How does a small protein grip a surface where greasy side chains lie interspersed with charged ones? This site on a bacterial prevent-host-death protein spreads leucines, isoleucines, glutamates and arginines over helices and a connecting loop. A binder has to cover the hydrocarbon while leaving the charges with water or a partner.

Target sequence: MTHLPANELKTKGIAAIEAALEHSPEAIVTVRGKDRFVVMEIEHYHYLRECELEAALSETEADLANGRVSRDSPEEHMKRIKARI

Starting minibinder, 77 residues: SQYAISGEGEVALALILELAKSGDYKDAKEYFKEAAYRYSSKPDELIKKFEKALKEKSIEDVENTLMEFFKSFPYNQ

Computed backbone of the complex, before any changes:
């Protein structure tokens, strides 16, 4: 994982991001030596979101087939869904 | 009435709802289509409702469509 100090981003702007991502799909922005943010190209972000959905859908099939479910009113299910975001 | 859903099913629906609320309508639509074709017996009808809700920017209608959709999971059919 490539680390990108925030001062380098401050002084070099977008070029610092481009350089950090040249050899890694993700870079960690550090602030005073602490990992604070991740930066990536938007295409990589979309790929990760697609992977997340596919994994959730695939695991849903397995959970349903094995009875690993919660039963509640539609309203209670939606409440939990909304609480995740 | 009660409906069964898994925790991962709720994750999938939460992802789709998050995209709709943040205004990422292209991704919200594409992800909902994938889920609908995978699990629903009437995917085109649900997709049409979902797209209409996004066009009208009605989060309430998005939520209602998602509630209708999870009734389509195999455990509830």
């Amino acid at each position: 994982m490539t680390h990108l100090p925030a001062n380098e981003l401050k002084t070099k702007g977008i070029a610092a991001i481009e350089a950090a991502l040249e050899h890694s799909p993700e870079a960690i922005v550090t602030v005073r030596g602490k990992d604070r943010f991740v930066v990536m190209e938007i295409e990589h972000y979309h790929y990760l979101r697609e992977c997340e959905l596919e994994a959730a859908l695939s695991e849903t099939e397995a959970d349903l087939a094995n009875g690993r479910v919660s039963r509640d009113s539609p309203e209670e299910h939606m409440k939990r869904i909304k609480a995740r975001i | 009435s009660q409906y069964a859903i898994s925790g991962e099913g709720e994750v999938a629906l939460a992802l789709i709802l998050e995209l709709a609320k943040s205004g990422d309508y292209k991704d919200a639509k594409e992800y909902f289509k994938e889920a609908a074709y995978r699990y629903s017996s009437k995917p085109d009808e649900l997709i049409k409702k979902f797209e209409k809700a996004l066009k009208e920017k009605s989060i309430e209608d998005v939520e209602n469509t998602l509630m209708e959709f999870f009734k389509s999971f195999p455990y509830n059919q």

All structures and binding changes here come from computation, not from laboratory measurement. Each candidate is made from the best design so far, the template, and replaces it only by outperforming it. Mutations always refer to the binder.

## Candidate 1: E10Y and L15D

Problem: Do E10Y and L15D, both in helix 1, reduce binding?

Solution: Yes, predicted binding falls sharply. In the template, Glu10 hydrogen-bonds to target His77 and forms a salt bridge with Arg80, while Leu15 rests against target Glu52 and Leu53. The variant cannot be placed reliably, but tyrosine gives up the charge pairing and aspartate would bring acid beside acid. Either could be costly.

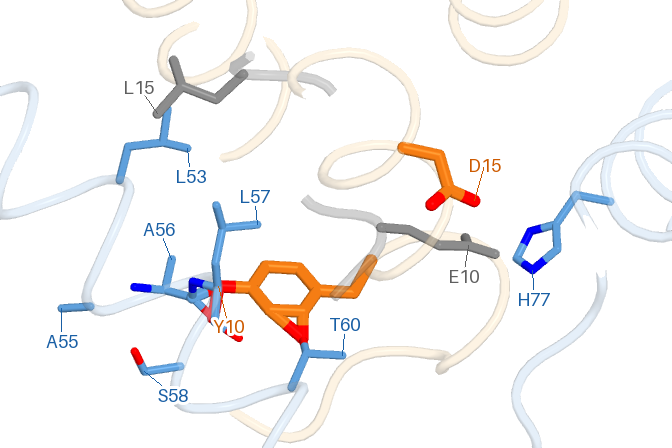
E10Y and L15D near target Leu53 and His77, with old side chains gray, new ones orange and target residues blue. Here and below, any dashes link polar atoms that lie close in one sampled model; a bond that most other predictions lack is treated as absent in the text.

## Candidate 2: A12S and Y31G

Problem: Is it correct that the A12S, Y31G variant outperforms the template?

Solution: No, it is predicted to underperform badly, with no dependable binding arrangement. Binder Ala12 touches target Leu57, and Tyr31, in helix 2, covers target Arg49, Glu50 and Leu53 and hydrogen-bonds to the Glu50 backbone. Serine adds polarity at a greasy contact; glycine removes the ring and may loosen the helix.

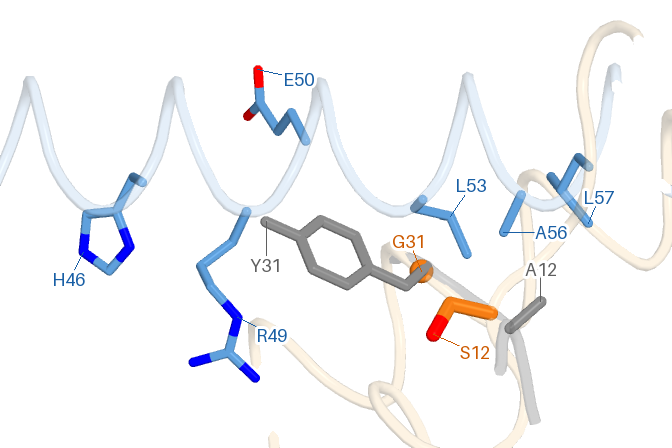
Y31G and A12S laid onto the template's pose, near target Glu50, Leu53 and Leu57.

## Candidate 3: E10A and R38H

Problem: Would the design bind better or worse after E10A and R38H?

Solution: Far worse, by prediction, and its placement is uncertain. Binder Arg38 forms salt bridges with target Glu54 and Glu61, which a shorter, mostly neutral histidine is unlikely to keep. Alanine cannot reproduce Glu10's polar bonds either, so the blame cannot be divided.

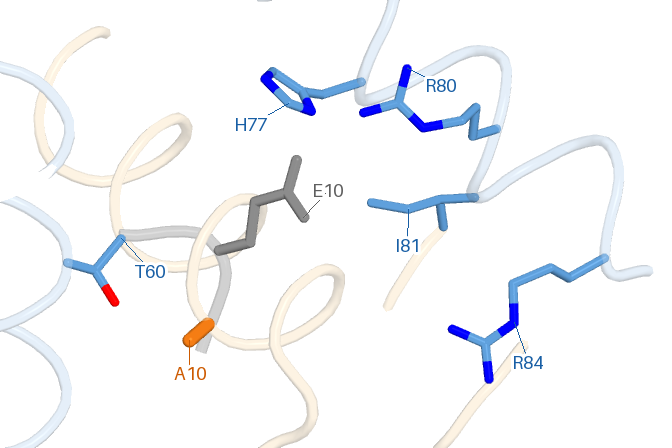
E10A beside target His77, Arg80 and Ile81.

## Candidate 4: L17G

Problem: Does L17G strengthen binding?

Solution: No, modelled binding gets much weaker, and no trustworthy complex emerges. Leu17, in helix 1, lies against target Ile85. Glycine offers no side chain and favors helices poorly, so the loss may involve both packing and folding.

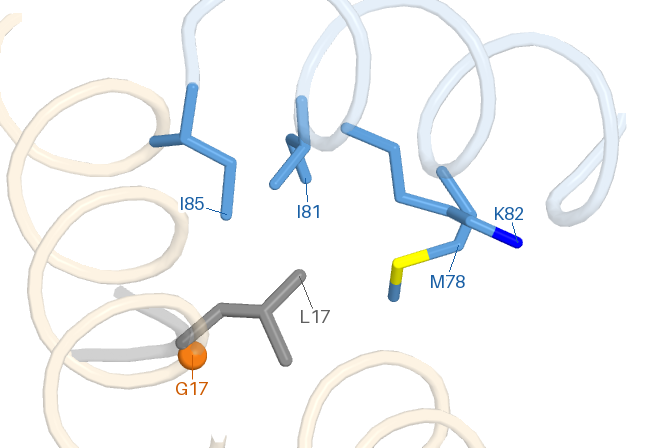
L17G overlaid on the template's pose, near target Ile81 and Ile85.

## Candidate 5: D27R

Problem: Does D27R, in helix 2, reduce binding?

Solution: No, it greatly increases predicted binding. Asp27 hydrogen-bonds to target His46; arginine keeps such a bond and also lies against the histidine. Its reach probably helps, and positive charge may suit this acidic target helix. Elsewhere, binder Tyr39 gains a bond to the target Glu61 backbone, while Tyr31 leaves target Arg49. D27R is carried forward.

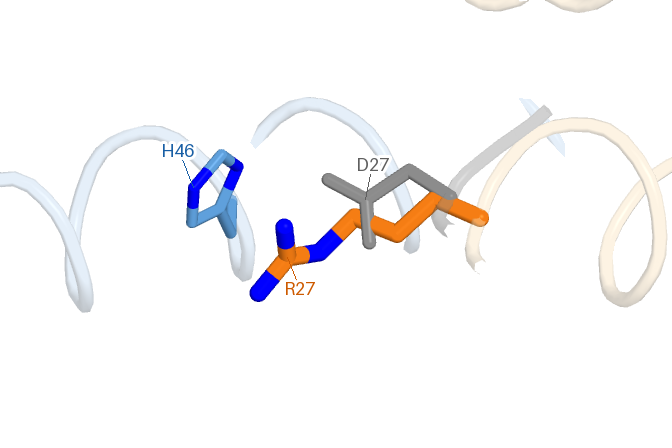
D27R beside target His46.

## Candidate 6: Y39L and M67I

Problem: Is it fair to say that the Y39L, M67I variant outperforms the template?

Solution: Yes, it does in the prediction. Leu39 gives up tyrosine's hydrogen bonds and its contact with target Leu57, but still meets Thr60 and Glu61. In helix 4, Ile67 keeps target Met78 and trades Pro74 for Glu75. Binder Tyr3 also shifts its backbone pairing from target Asp72 to Ser70. Compact hydrophobic residues may fit more easily, though neither is tested alone. Both join the template.

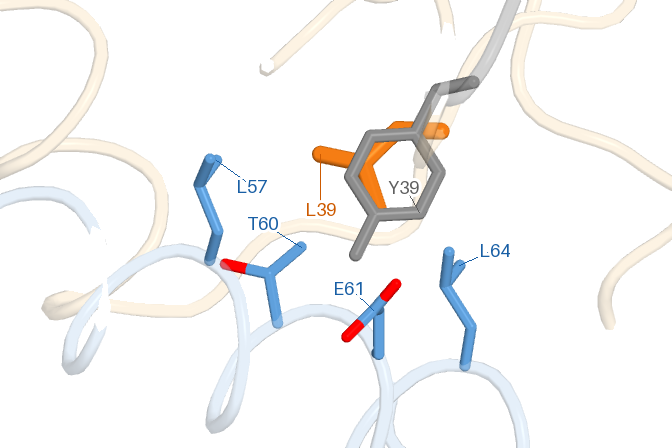
Y39L among target Leu57, Thr60, Glu61 and Leu64.

## Candidate 7: L17I and N76M

Problem: Would binding be better or worse after L17I and N76M?

Solution: Much worse, as computed. Ile17 still touches target Ile85, and binder loop position 76 has no stable contact before or after. Binder Tyr31 loses its hydrogen bond, Ile67 leaves target Glu75, and Glu8 nears the like charge of target Glu59. These small shifts hardly explain so large a drop.

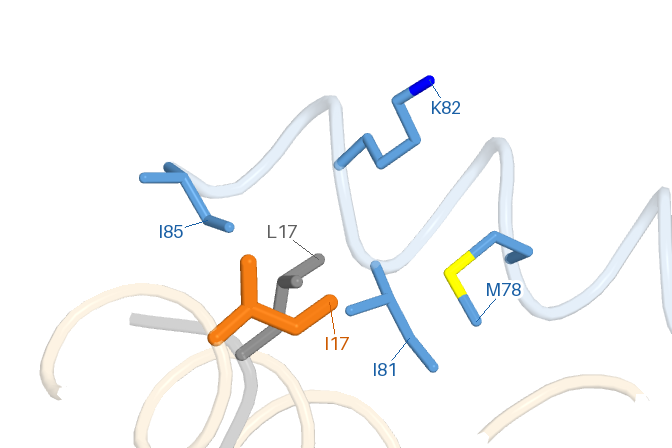
L17I near target Ile81 and Ile85.

## Candidate 8: Y3F and F70K

Problem: Do Y3F and F70K strengthen binding?

Solution: No, binding is expected to weaken greatly, and the geometry becomes uncertain. Binder Tyr3 pairs with target Ser70 through its backbone, which phenylalanine could also do. Binder Phe70 sits against target Pro74, His77 and Ile81, a largely nonpolar patch that plausibly disfavors lysine's charge.

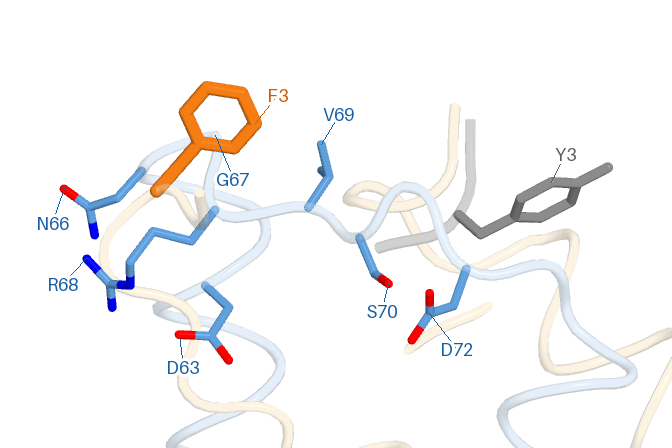
Y3F superimposed on the template's pose, near target Val69, Ser70 and Asp72.

## Candidate 9: Y3F and A4E

Problem: Do Y3F and A4E, in the binder's opening loop, reduce binding?

Solution: Yes, they reduce predicted binding. Phe3 keeps target Pro74 and gains a backbone bond to His77, but loses the Ser70 pairing. Position 4 moves from target Leu64 to Val69, setting a charged residue against hydrocarbon. The milder loss hints that F70K contributes to the previous result.

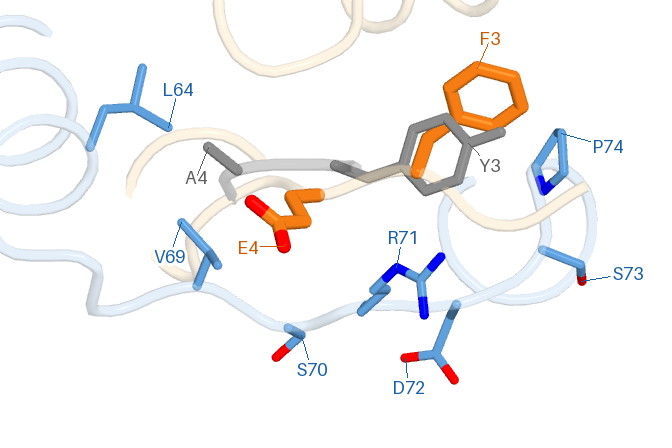
Y3F and A4E near target Leu64, Val69, Ser70 and Pro74.

## Candidate 10: E8F and G9Y

Problem: Is it correct that the E8F, G9Y variant outperforms the template?

Solution: No, it underperforms in the model. In helix 1, Phe8 adds contact with target Ala56, and Tyr9 leans on target Thr60 and His77. Yet binder Tyr31 loses its hydrogen bond and Ile67 parts from target Glu75. Two new rings may disturb the fit farther away.

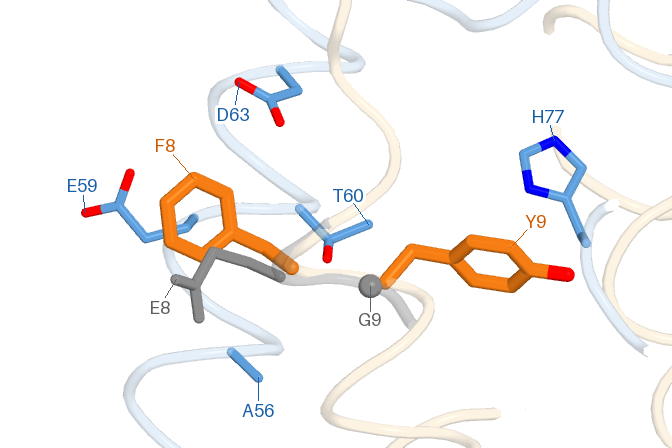
E8F and G9Y near target Ala56, Glu59, Thr60 and His77.

## Candidate 11: F70L

Problem: Would the design bind better or worse after F70L?

Solution: Neither; predicted binding is similar. Leucine keeps target Pro74 but no longer reaches His77 or Ile81. A smaller hydrophobic side chain apparently suffices here, though the template retains Phe70.

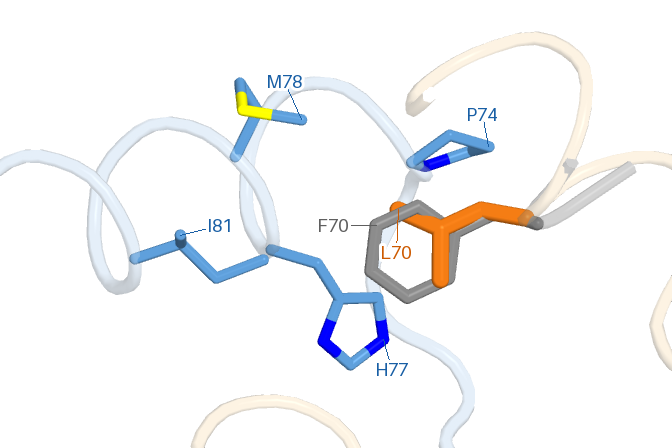
F70L beside target Pro74, His77 and Ile81.

## Candidate 12: V11E and A35L

Problem: Do V11E and A35L strengthen binding?

Solution: No, computed binding gets far weaker. Binder Val11 nestles against target Glu52 and Ala56, whereas glutamate only grazes Arg84, perhaps repelled by Glu52. Leu35 still meets target Leu57, but may crowd a space suited to alanine.

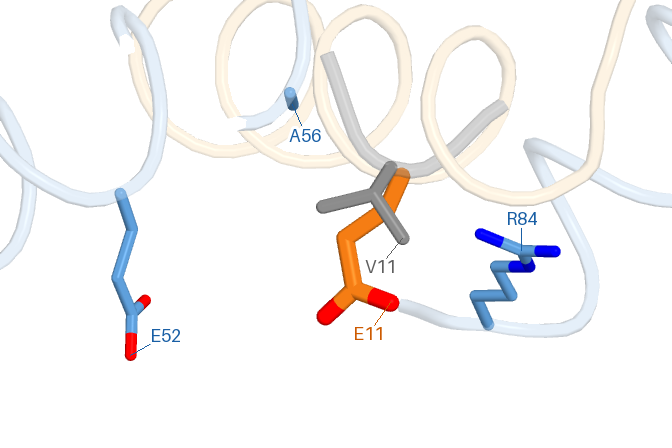
V11E with target Glu52, Ala56 and Arg84.

## Candidate 13: E8K and E18D

Problem: Do E8K and E18D reduce binding?

Solution: No, predicted binding holds. Lys8 still touches target Glu59, and Asp18 still touches target Ile85. The charge reversal creates no salt bridge, a reminder that neighboring opposite charges need not pair. The template stays.

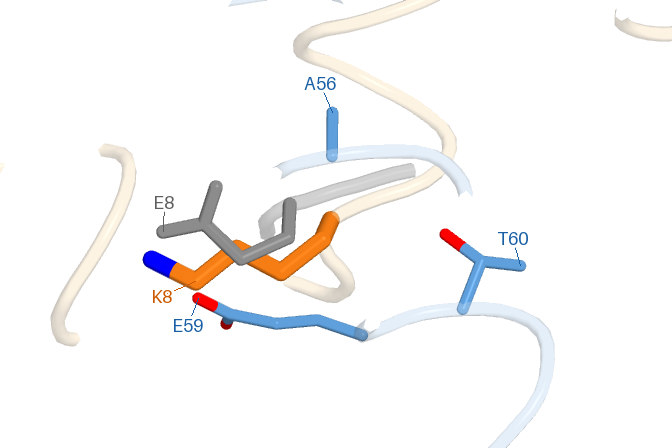
E8K near target Ala56, Glu59 and Thr60.

## Candidate 14: Q2Y and I67E

Problem: Can we say that the Q2Y, I67E variant outperforms the template?

Solution: No, it is predicted to fall far short. Binder position 2 makes little contact in either form. Glu67 abandons target Glu75 and Met78 for Ile85 as the whole binder shifts, plausibly because a carboxylate suits neither an acidic neighbor nor a greasy one.

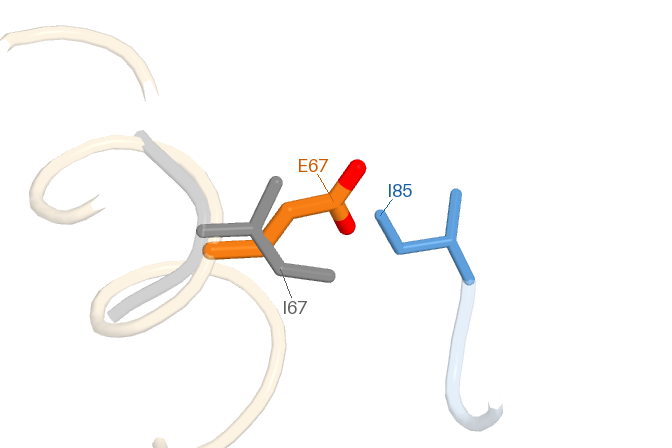
I67E near target Ile85, with the old binder laid onto the new pose.

## Candidate 15: L17W and I67W

Problem: Would binding be better or worse after L17W and I67W?

Solution: Worse, according to the model. Trp17 meets target Lys82 instead of Ile85, and binder Glu18 loses Ile85 too. Trp67 adds target Pro74, which binder Lys71 gives up. The large rings seem to rearrange contacts more than improve them.

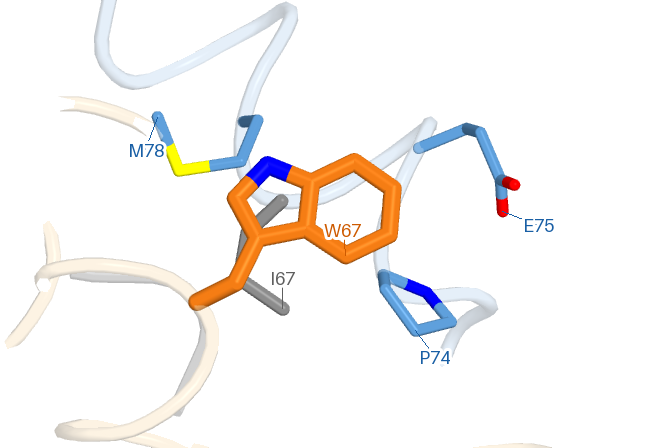
I67W beside target Pro74, Glu75 and Met78.

## Candidate 16: A14L and A35Y

Problem: Do A14L and A35Y strengthen binding?

Solution: No, predicted binding is far weaker, with no reliable placement. Binder Ala14 just brushes target Ile81, Arg84 and Ile85, while Ala35 sits on target Leu57. Crowding is a reasonable guess: both candidates that enlarge Ala35 fare badly, although each carries a second mutation.

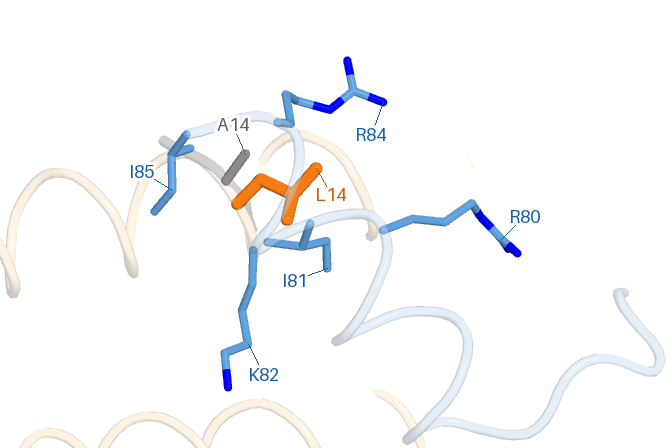
A14L laid onto the template's pose, near target Ile81, Arg84 and Ile85.

## Candidate 17: R27T and F70L

Problem: Do R27T and F70L reduce binding?

Solution: Yes, modelled binding declines. Thr27 makes no lasting contact with target His46, and Leu70 again keeps only target Pro74. Since F70L alone changes little, the loss of the long arginine is the likelier cause.

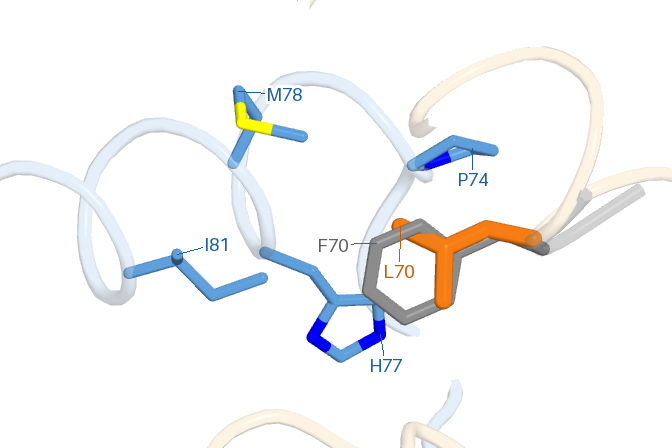
F70L with target Pro74, His77, Met78 and Ile81.

## Candidate 18: E8A and G9V

Problem: Is it correct that the E8A, G9V variant outperforms the template?

Solution: Yes, it is predicted to bind better. Ala8 touches target Glu59 without bringing a like charge. Val9 keeps glycine's backbone bond to target Thr60 and adds packing there, while binder Ile5 takes over from Tyr3 in pairing with target Ser70. Less repulsion and modest added bulk may both help. Both mutations are kept.

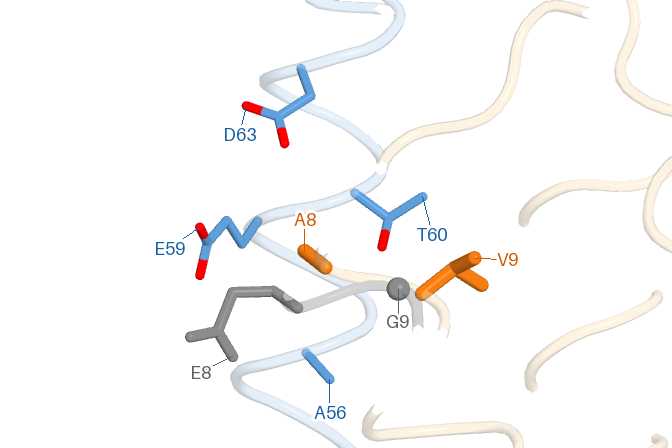
E8A and G9V near target Glu59, Thr60 and Asp63.

## What this target wants

Candidate 18 is the best overall. It carries E8A, G9V, D27R, Y39L and M67I, has a confidently modelled interface, and is predicted to bind far better than the start.

Final sequence: SQYAISGAVEVALALILELAKSGDYKRAKEYFKEAAYRLSSKPDELIKKFEKALKEKSIEDVENTLIEFFKSFPYNQ

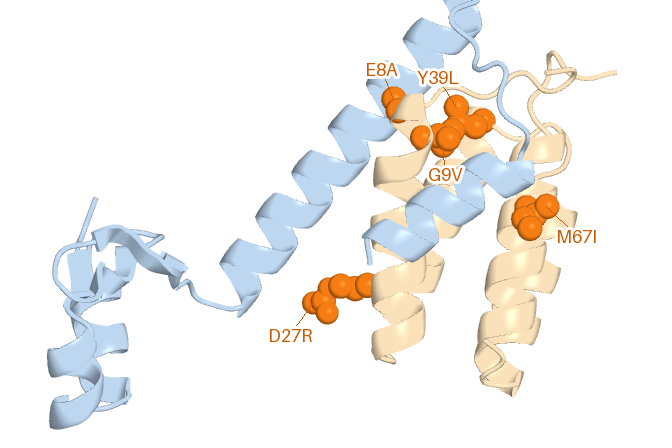
The final complex, with the target pale blue, the binder pale orange and side chains that differ from the start as orange spheres.

The predictions favor a hydrophobic face with side chains of matched size. Binder Val11, Ala12, Leu15, Tyr31 and Ala35 cover the target helix around Leu53, Ala56 and Leu57, and Val9 and Leu39 meet target Thr60. Binder Leu13, Leu17, Ile67 and Phe70 cover target Ile81, Ile85, Met78 and Pro74 respectively, with leucine acceptable at position 70.

Around that face, they favor polar side chains that reach a partner: binder Arg27 to target His46, Glu10 to target His77 and Arg80, and Arg38 to target Glu54 and Glu61. The binder's opening loop adds backbone pairing with target Ser70.

They disfavor glycine at binder position 17 and short polar residues at 27. Less certainly, because the evidence comes from paired mutations, they warn against charges at 4, 11, 15, 67 or 70, against stripping Glu10, Tyr31 or Arg38, and against bulky replacements at 14, 17 or 35 or a ring at 9.